# Fitting a minibinder to a bacterial toxin-antitoxin protein

The target is a bacterial toxin-antitoxin system protein, or possibly one domain of it. The site is a largely helical surface that mixes hydrophobic and charged side chains. All structures and effects here are computed, with a prediction rather than an experiment deciding each verdict.

Target: MKNKNNMKLYRVDKRLYDVGAEILPDTHYSQEFNKEDKGILEKILDDKKHILRTRKECLFLFNSLYHALIFFSKYGGYIYEVAPEKVFFRGDMNKLDNILDALRFCDEDYIDSFVNEYWKGGTHTFSPCYEYLSTKAKVIKLIDIKISQSDFKNELCSIGCIEQTPTYIRILKEQY

Starting binder: MKVSEIEKGLKEIASMSDLKEAAKAIVFLEKEIEKVKDKKEKVDLYVLLRLAEDAFIVMAAVKFGKYDNAKELKNV

The predicted pose of the binder on its target:
Amino acid sequence: MKNKNNMKLYRVDKRLYDVGAEILPDTHYSQEFNKEDKGILEKILDDKKHILRTRKECLFLFNSLYHALIFFSKYGGYIYEVAPEKVFFRGDMNKLDNILDALRFCDEDYIDSFVNEYWKGGTHTFSPCYEYLSTKAKVIKLIDIKISQSDFKNELCSIGCIEQTPTYIRILKEQY
Amino acid sequence: MKVSEIEKGLKEIASMSDLKEAAKAIVFLEKEIEKVKDKKEKVDLYVLLRLAEDAFIVMAAVKFGKYDNAKELKNV
């Protein structure tokens, strides 16, 4: 374990775990990686990785309850504080968004640049969103979120701010 | 709008107190990003847009969840 600052790490997971349980990479999540744009992104990243494992073989952890809450609000699940066995890499998820945008504009030079920046540990200076890659993590506790994801979606719908999808919350553009 | 004006507007979303006004600002600024011609600036602005949308989600979660101690949620 190389986390010398006693930094708290968080996992958002759809499965219910007891304190002390070990969370492993989700086989279902690996299947989602193979779909559409996420499959292309992961292939591009895997071609340039310097770690032993593909990202699909890793567990992604947040170092911030703020970012775990954002993920929970979008996708649901449970938020756990966890202790990873070993962290292999810290990346900034903003660089993943950079790559996806570059793919949309069909700009190979920007794609290569953003992929290299991700693997070099490059960060967005304004607001980094770190993902810590590990292979397993032990549950320390369940974080009590006072509003369920379902109640959160209902409240947003009641003020006319979202369109629900099976896996995502989206701000309703046509109301503004 | 100038790129610098769009950038400033996106960064200020997290400081807004009215969720509906924040949502309107996000939609307006997204339309302005679509007009930007320079690919590098456009990509950088889309990152800021996603950060503004994330801030909106946290603002909503704090408001609806009635969090007594939002400090833990904002400690990044």

The 76-residue binder has three helices and a tail loop. Each design mutates the incumbent, the best design so far. Spelled-out residues belong to the binder, and three-letter names to the target unless marked otherwise.

## Along the third helix

The first design changes leucine 10 to valine, lysine 24 to aspartate and phenylalanine 64 to tyrosine. Leucine 10 has no steady partner, lysine 24 touches Tyr176, and phenylalanine 64 rests on Phe152, Glu155 and Leu156. The combination is computed to be unfavorable. Aspartate loses Tyr176, while tyrosine trades Phe152 and Leu156 for Ile159, perhaps because its hydroxyl suits that greasy patch poorly.

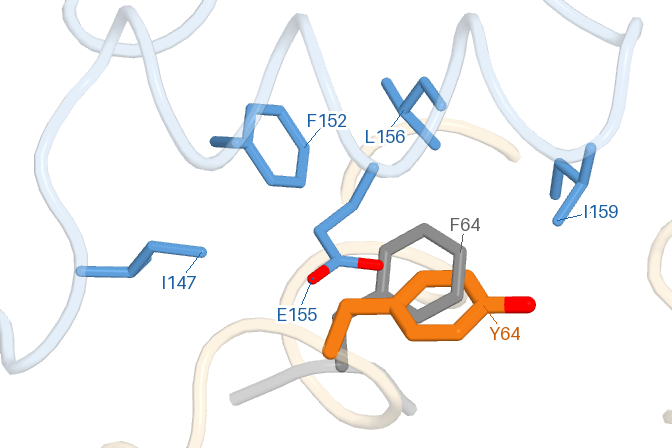
Phenylalanine 64 (old, gray) to tyrosine (new, orange), near the target's Phe152, Glu155 and Leu156 (blue). These views use one predicted model apiece and draw its polar contacts as dashes; some don't hold up in repeat predictions, and the text doesn't count them.

Next come valine 27 to threonine, aspartate 54 to phenylalanine and phenylalanine 56 to arginine. The originals respectively touch Tyr176, pair with Lys74, and nestle against Leu156, Cys161 and Ile171. By the model, binding is far less likely, and no reliable pose emerges. Removing a salt bridge and putting charge in a hydrophobic patch are both plausible causes.

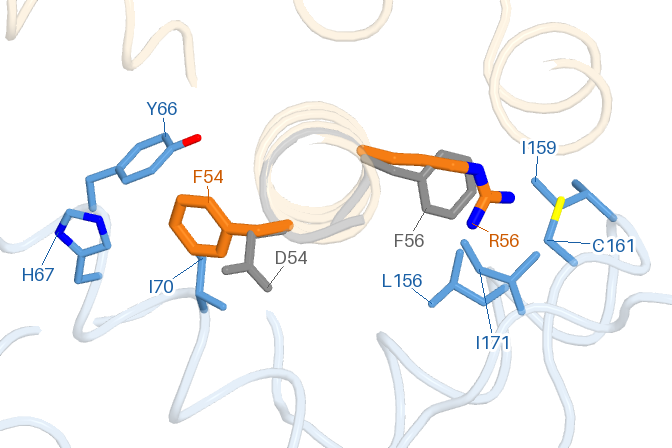
Aspartate 54 to phenylalanine and phenylalanine 56 to arginine, overlaid on the earlier pose near Ile70, Leu156 and Cys161.

Glutamate 41 to aspartate alters a residue without steady contacts, and valine 47 to leucine alters one against Asn94 and His124. This pair is computed to be favorable and joins the incumbent. Leucine keeps the same partners and may fill the space between them better, though its effect is not isolated.

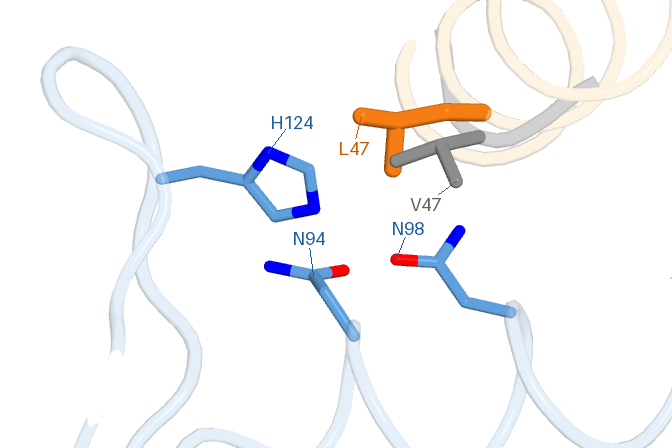
Valine 47 to leucine, beside Asn94 and His124.

Leucine 10 to valine returns, with leucine 47 to tyrosine at Asn94 and His124, and isoleucine 57 to lysine at Ile70 and Lys74. The result is computed to be strongly unfavorable. The model cannot place the binder with confidence, possibly because the new lysine is repelled by Lys74 or the tyrosine crowds its site.

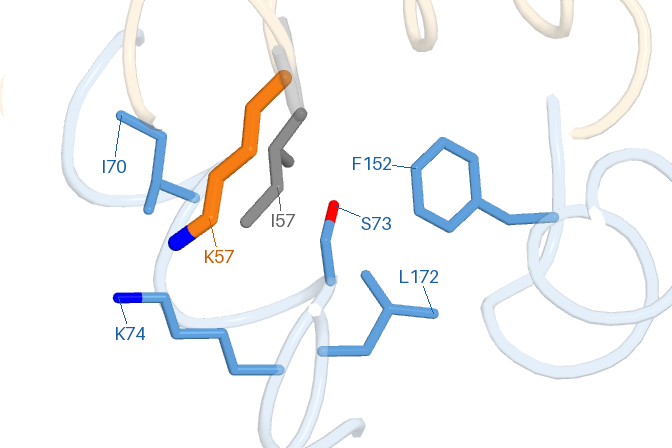
Isoleucine 57 to lysine, overlaid on the earlier pose near Ile70 and Lys74.

Now leucine 19, on Ile159, goes to isoleucine, and leucine 51, on Phe126 and Ser127, goes to alanine. Predicted binding is about unchanged, so the incumbent stays. Isoleucine retains Ile159 and alanine retains only Phe126, suggesting that bulk at 51 is dispensable.

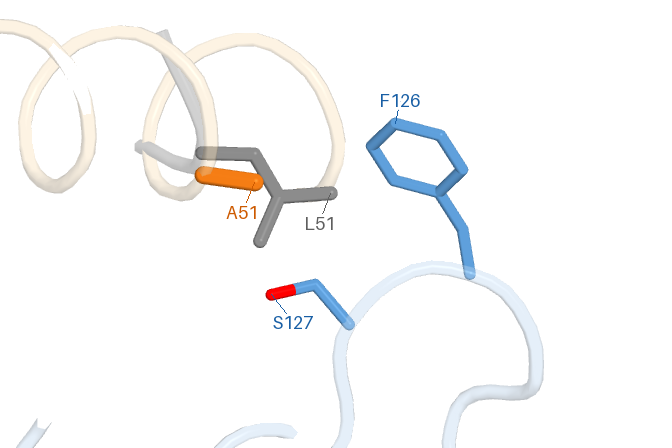
Leucine 51 to alanine, beside Phe126 and Ser127.

The following design takes glutamate 30 to tryptophan, alanine 55 to valine and phenylalanine 56 to tryptophan. Position 30 lacks a partner, 55 grazes Tyr66, and 56 meets Leu156 and Cys161. These mutations are computed to be roughly neutral. The pose shifts and tryptophan 56 keeps Leu156 but loses Cys161, so a larger ring seems tolerable there.

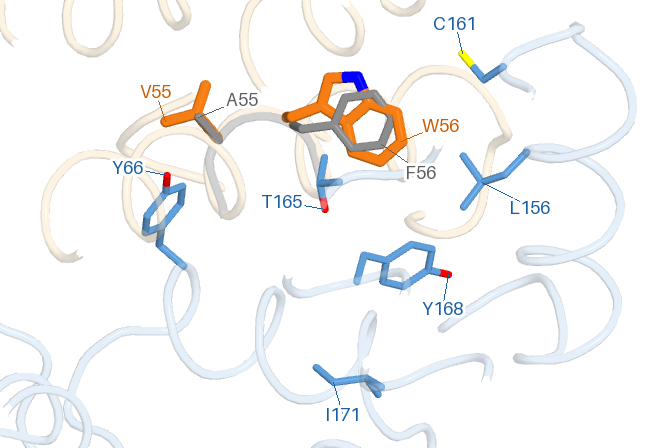
Phenylalanine 56 to tryptophan and alanine 55 to valine, with Tyr66, Leu156 and Cys161.

## The helix face and the tail loop

Leucine 47 to arginine comes with alanine 60 to glutamine and leucine 73 to alanine, replacing residues on Asn94 and His124, Phe152, and Leu69 respectively. This design is much less likely to bind, by the model. Arginine hydrogen-bonds to Asn94 and pairs with Asp97, but leaves His124. In a shifted pose, glutamine moves to Leu156 and Cys161, and alanine to Leu65 and Tyr66. The new polar bonds apparently cannot repay the disturbed packing.

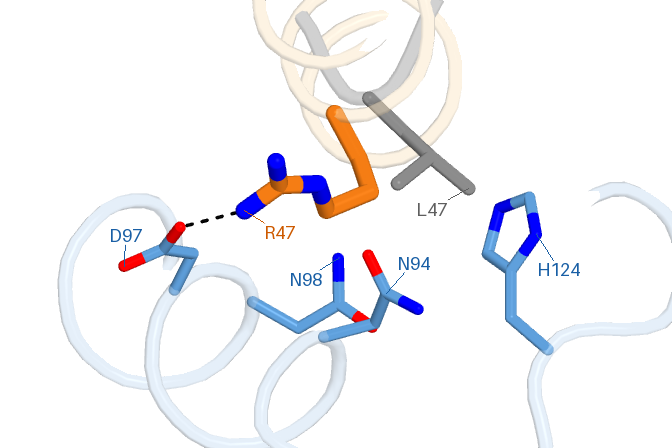
Leucine 47 to arginine, among Asn94, Asp97 and His124.

Arginine 50, salt-bridged to Asp97 and Asp101, now becomes serine. Tyrosine 67, which hydrogen-bonds to the Lys146 backbone, becomes isoleucine. Together they are computed to be unfavorable. Serine only brushes Asp97 and isoleucine turns to Leu69, so the lost polar links are the likely cost.

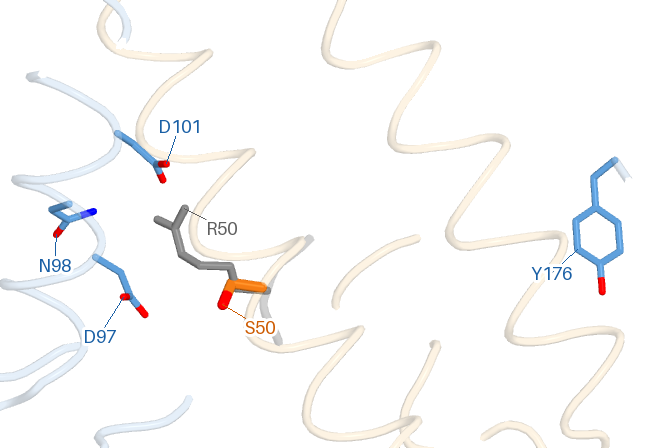
Arginine 50 to serine, facing Asp97 and Asp101.

Alanine 23 to asparagine, aspartate 44 to glutamate and lysine 66 to methionine arrive together. The alanine touches Cys161, the aspartate has no steady partner, and the lysine skims Lys146. By the model, binding becomes far more likely, and all three carry forward. Asparagine adds Gln164, and the longer glutamate hydrogen-bonds to His124. Methionine settles into a pocket of Leu69, Phe72, Ile145, Ile147 and Phe152, its backbone hydrogen-bonding to that of Lys146. The binder's Tyr67 now meets Leu65 and Ile143. Filling the hydrophobic pocket probably helps, but the credit cannot be divided.

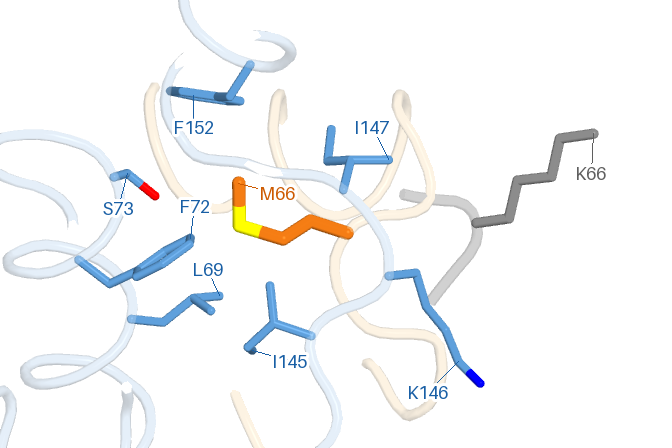
Lysine 66 to methionine, with the old binder overlaid on the new pose near Leu69, Phe72, Ile147 and Phe152.

Lysine 11 to glutamate, at a position without steady contacts, accompanies leucine 47 to isoleucine and leucine 73 to methionine. Leucine 47 touches Asn94, His124 and Thr125, and leucine 73 covers Leu65 and Leu69. The set is computed to be highly unfavorable. Isoleucine keeps only His124, methionine 73 keeps only Leu69, and the binder's Asn75 loses Tyr66 and Ser127. Side-chain shape may matter here as much as hydrophobicity.

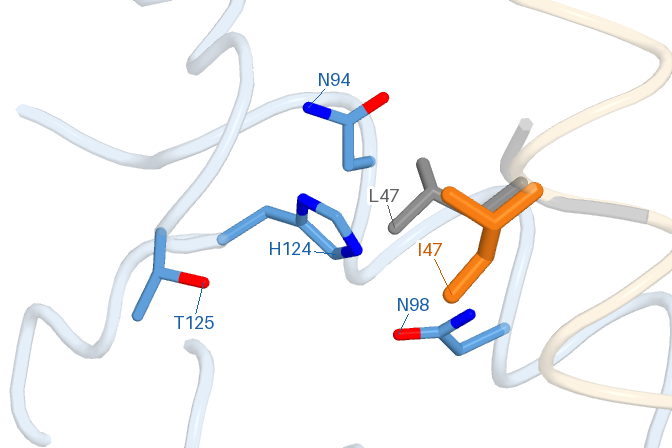
Leucine 47 to isoleucine, near Asn94, His124 and Thr125.

Next are glutamate 53 to glutamine, methionine 66 to leucine and lysine 74 to phenylalanine. The glutamate grazes Thr165 and Tyr168, the methionine occupies its pocket, and the lysine grazes Tyr66. The model finds this design far less likely to bind. Yet leucine keeps methionine's partners, and phenylalanine leans on Tyr66. The binder's Asn75 again loses its hold, but contacts hardly explain so large a drop.

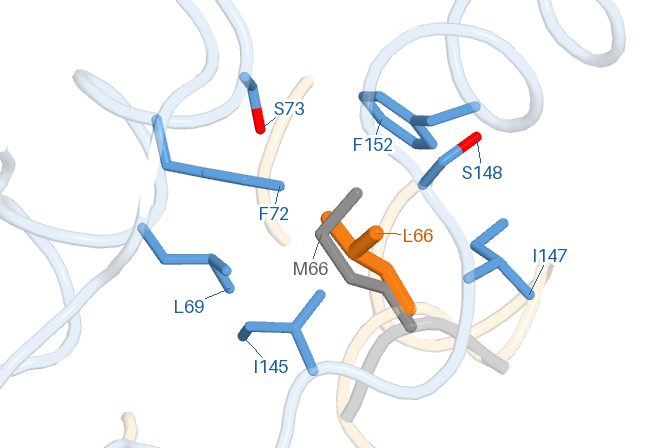
Methionine 66 to leucine, among Leu69, Phe72, Ile147 and Phe152.

## Around Leu65, Tyr66 and Phe152

Valine 62 to isoleucine affects a residue with no steady partner, and glutamate 72 to aspartate one that just reaches Leu65. Binding is about as likely as before, by the model. Both remain peripheral, which probably explains the indifference.

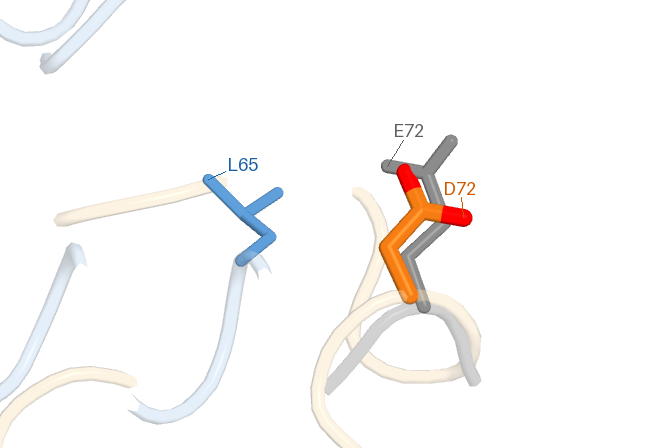
Glutamate 72 to aspartate, beside Leu65.

Leucine 47 to tyrosine reappears between Asn94, His124 and Thr125. With it come phenylalanine 64 to methionine, on Phe152, Glu155 and Leu156, and leucine 73 to asparagine, on Leu65 and Leu69. The trio is computed to be unfavorable. Tyrosine loses Thr125 but hydrogen-bonds to His124 and the Ser127 backbone, and methionine keeps its partners. Asparagine has no steady contact, so uncovering the target's leucines is a plausible cost.

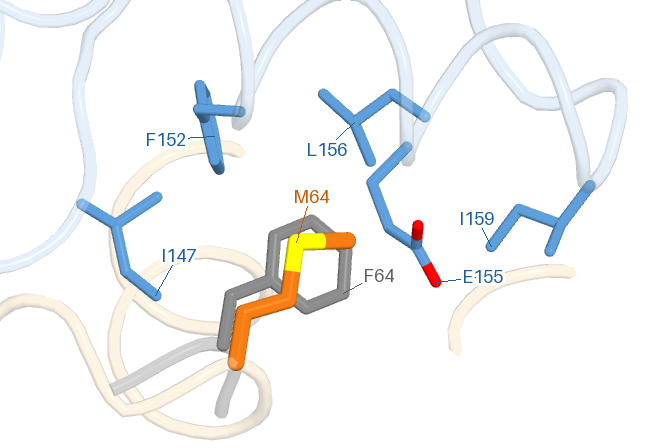
Phenylalanine 64 to methionine, against Phe152, Glu155 and Leu156.

Another design changes leucine 19 to methionine at Ile159, the unpartnered glutamate 30 to leucine, and valine 58 to threonine at Tyr66 and Ile70. It is less likely to bind, by the model. Positions 19 and 58 keep their partners and leucine 30 gains Pro166, so the contacts leave this unexplained.

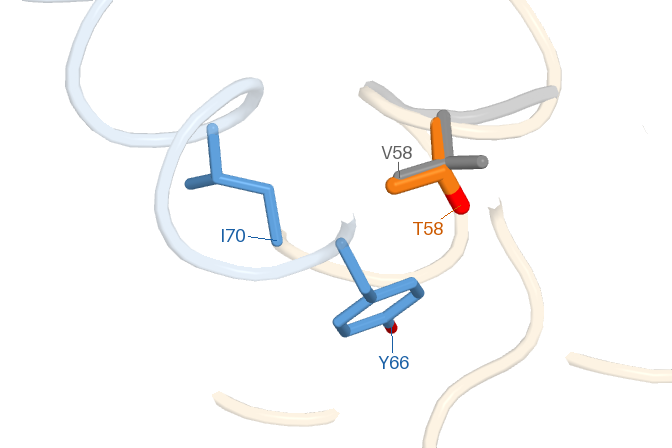
Valine 58 to threonine, beside Tyr66 and Ile70.

Glutamate 72 to aspartate is tried again at the edge of Leu65, with glutamate 12 to lysine, which alters a residue without steady contacts. The pair is computed to be neutral overall. Lysine finds no partner and aspartate only skims Leu65 and Tyr66, so neither position seems important.

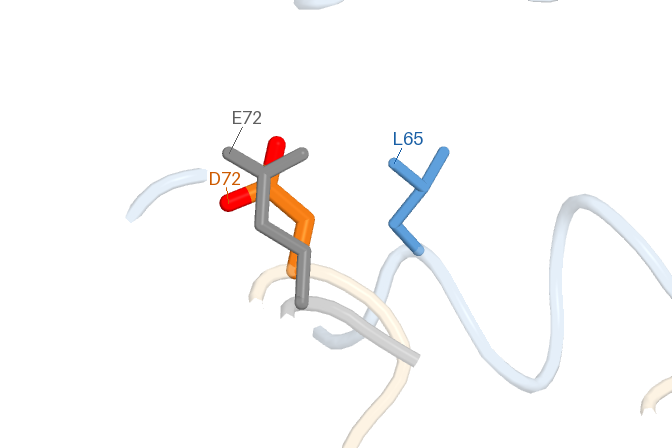
Glutamate 72 to aspartate, with Leu65.

Lysine 42 to isoleucine and valine 43 to isoleucine change residues on Phe105, the valine also touching Phe114. Methionine 66 to histidine changes the pocket residue. This is computed to be very unfavorable. Position 42 keeps Phe105, while 43 trades it for Asp101 and Ala102. Histidine retains only Ile147 and Phe152 and loses the backbone bond, suggesting that a polar ring fits the pocket badly.

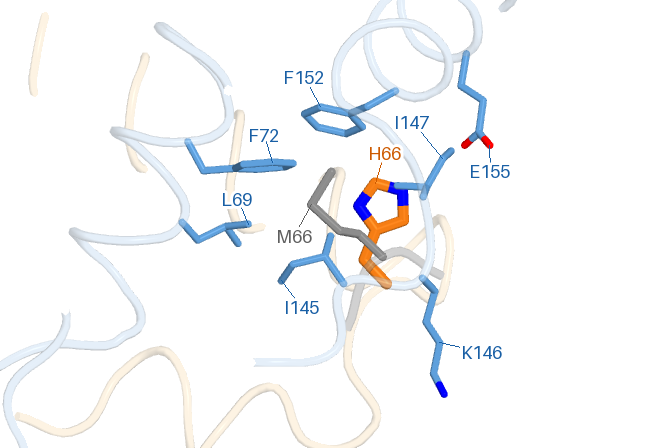
Methionine 66 to histidine, near Phe72, Ile147 and Phe152.

Glutamate 53 to glutamine, at the fringe of Thr165 and Tyr168, is paired with valine 58 to glycine, on Tyr66 and Ile70. The model sees little change in the likelihood of binding. Glutamine has no steady contact and glycine scarcely reaches the valine's partners, so neither original side chain appears essential.

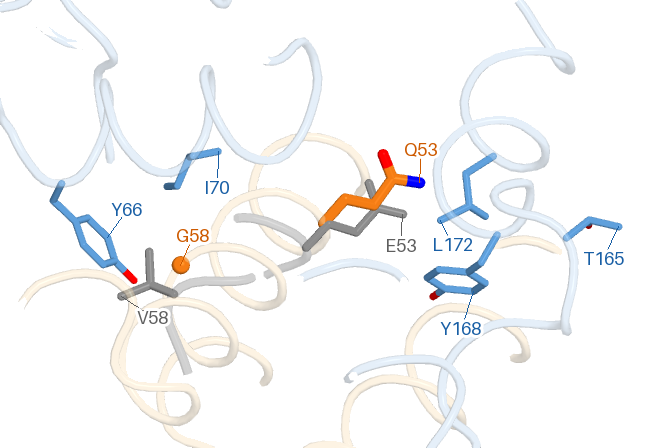
Glutamate 53 to glutamine and valine 58 to glycine, with Tyr66, Ile70, Thr165 and Tyr168.

## What this target wants

The best design carries asparagine 23, aspartate 41, glutamate 44, leucine 47 and methionine 66. By the model, it is far more likely to bind than the starting binder.

Final binder: MKVSEIEKGLKEIASMSDLKEANKAIVFLEKEIEKVKDKKDKVELYLLLRLAEDAFIVMAAVKFGMYDNAKELKNV

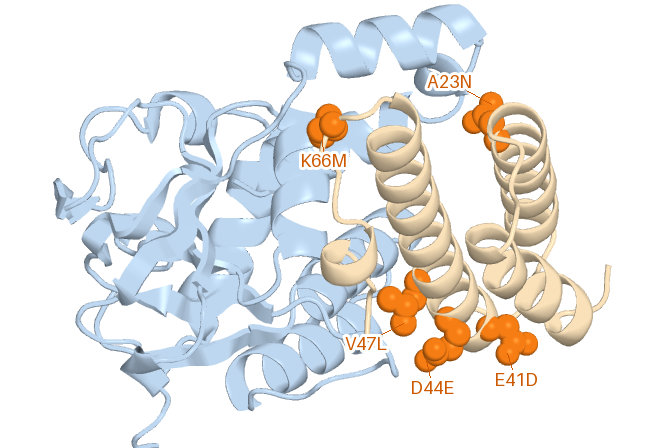
The final complex, with the target pale blue, the binder pale orange and changed side chains as orange spheres.

The predictions favor hydrophobic anchors of particular shapes: methionine 66 in the Phe72 pocket, leucine 47 against Asn94 and His124, and leucine 73 over Leu65 and Leu69. They also favor keeping an aromatic ring at 56 on Leu156, with isoleucine 57, alanine 60 and phenylalanine 64 around Phe152.

The favored polar contacts are glutamate 44 with His124, arginine 50 with Asp97 and Asp101, and aspartate 54 with Lys74. Positions 12, 51, 62 and 72 look tolerant.

Because mutations came in groups, individual assignments remain inferences. Still, the predictions argue against putting charge on hydrophobic patches, removing salt bridges, trading packing for new hydrogen bonds, or assuming that similar side chains are interchangeable at the anchors.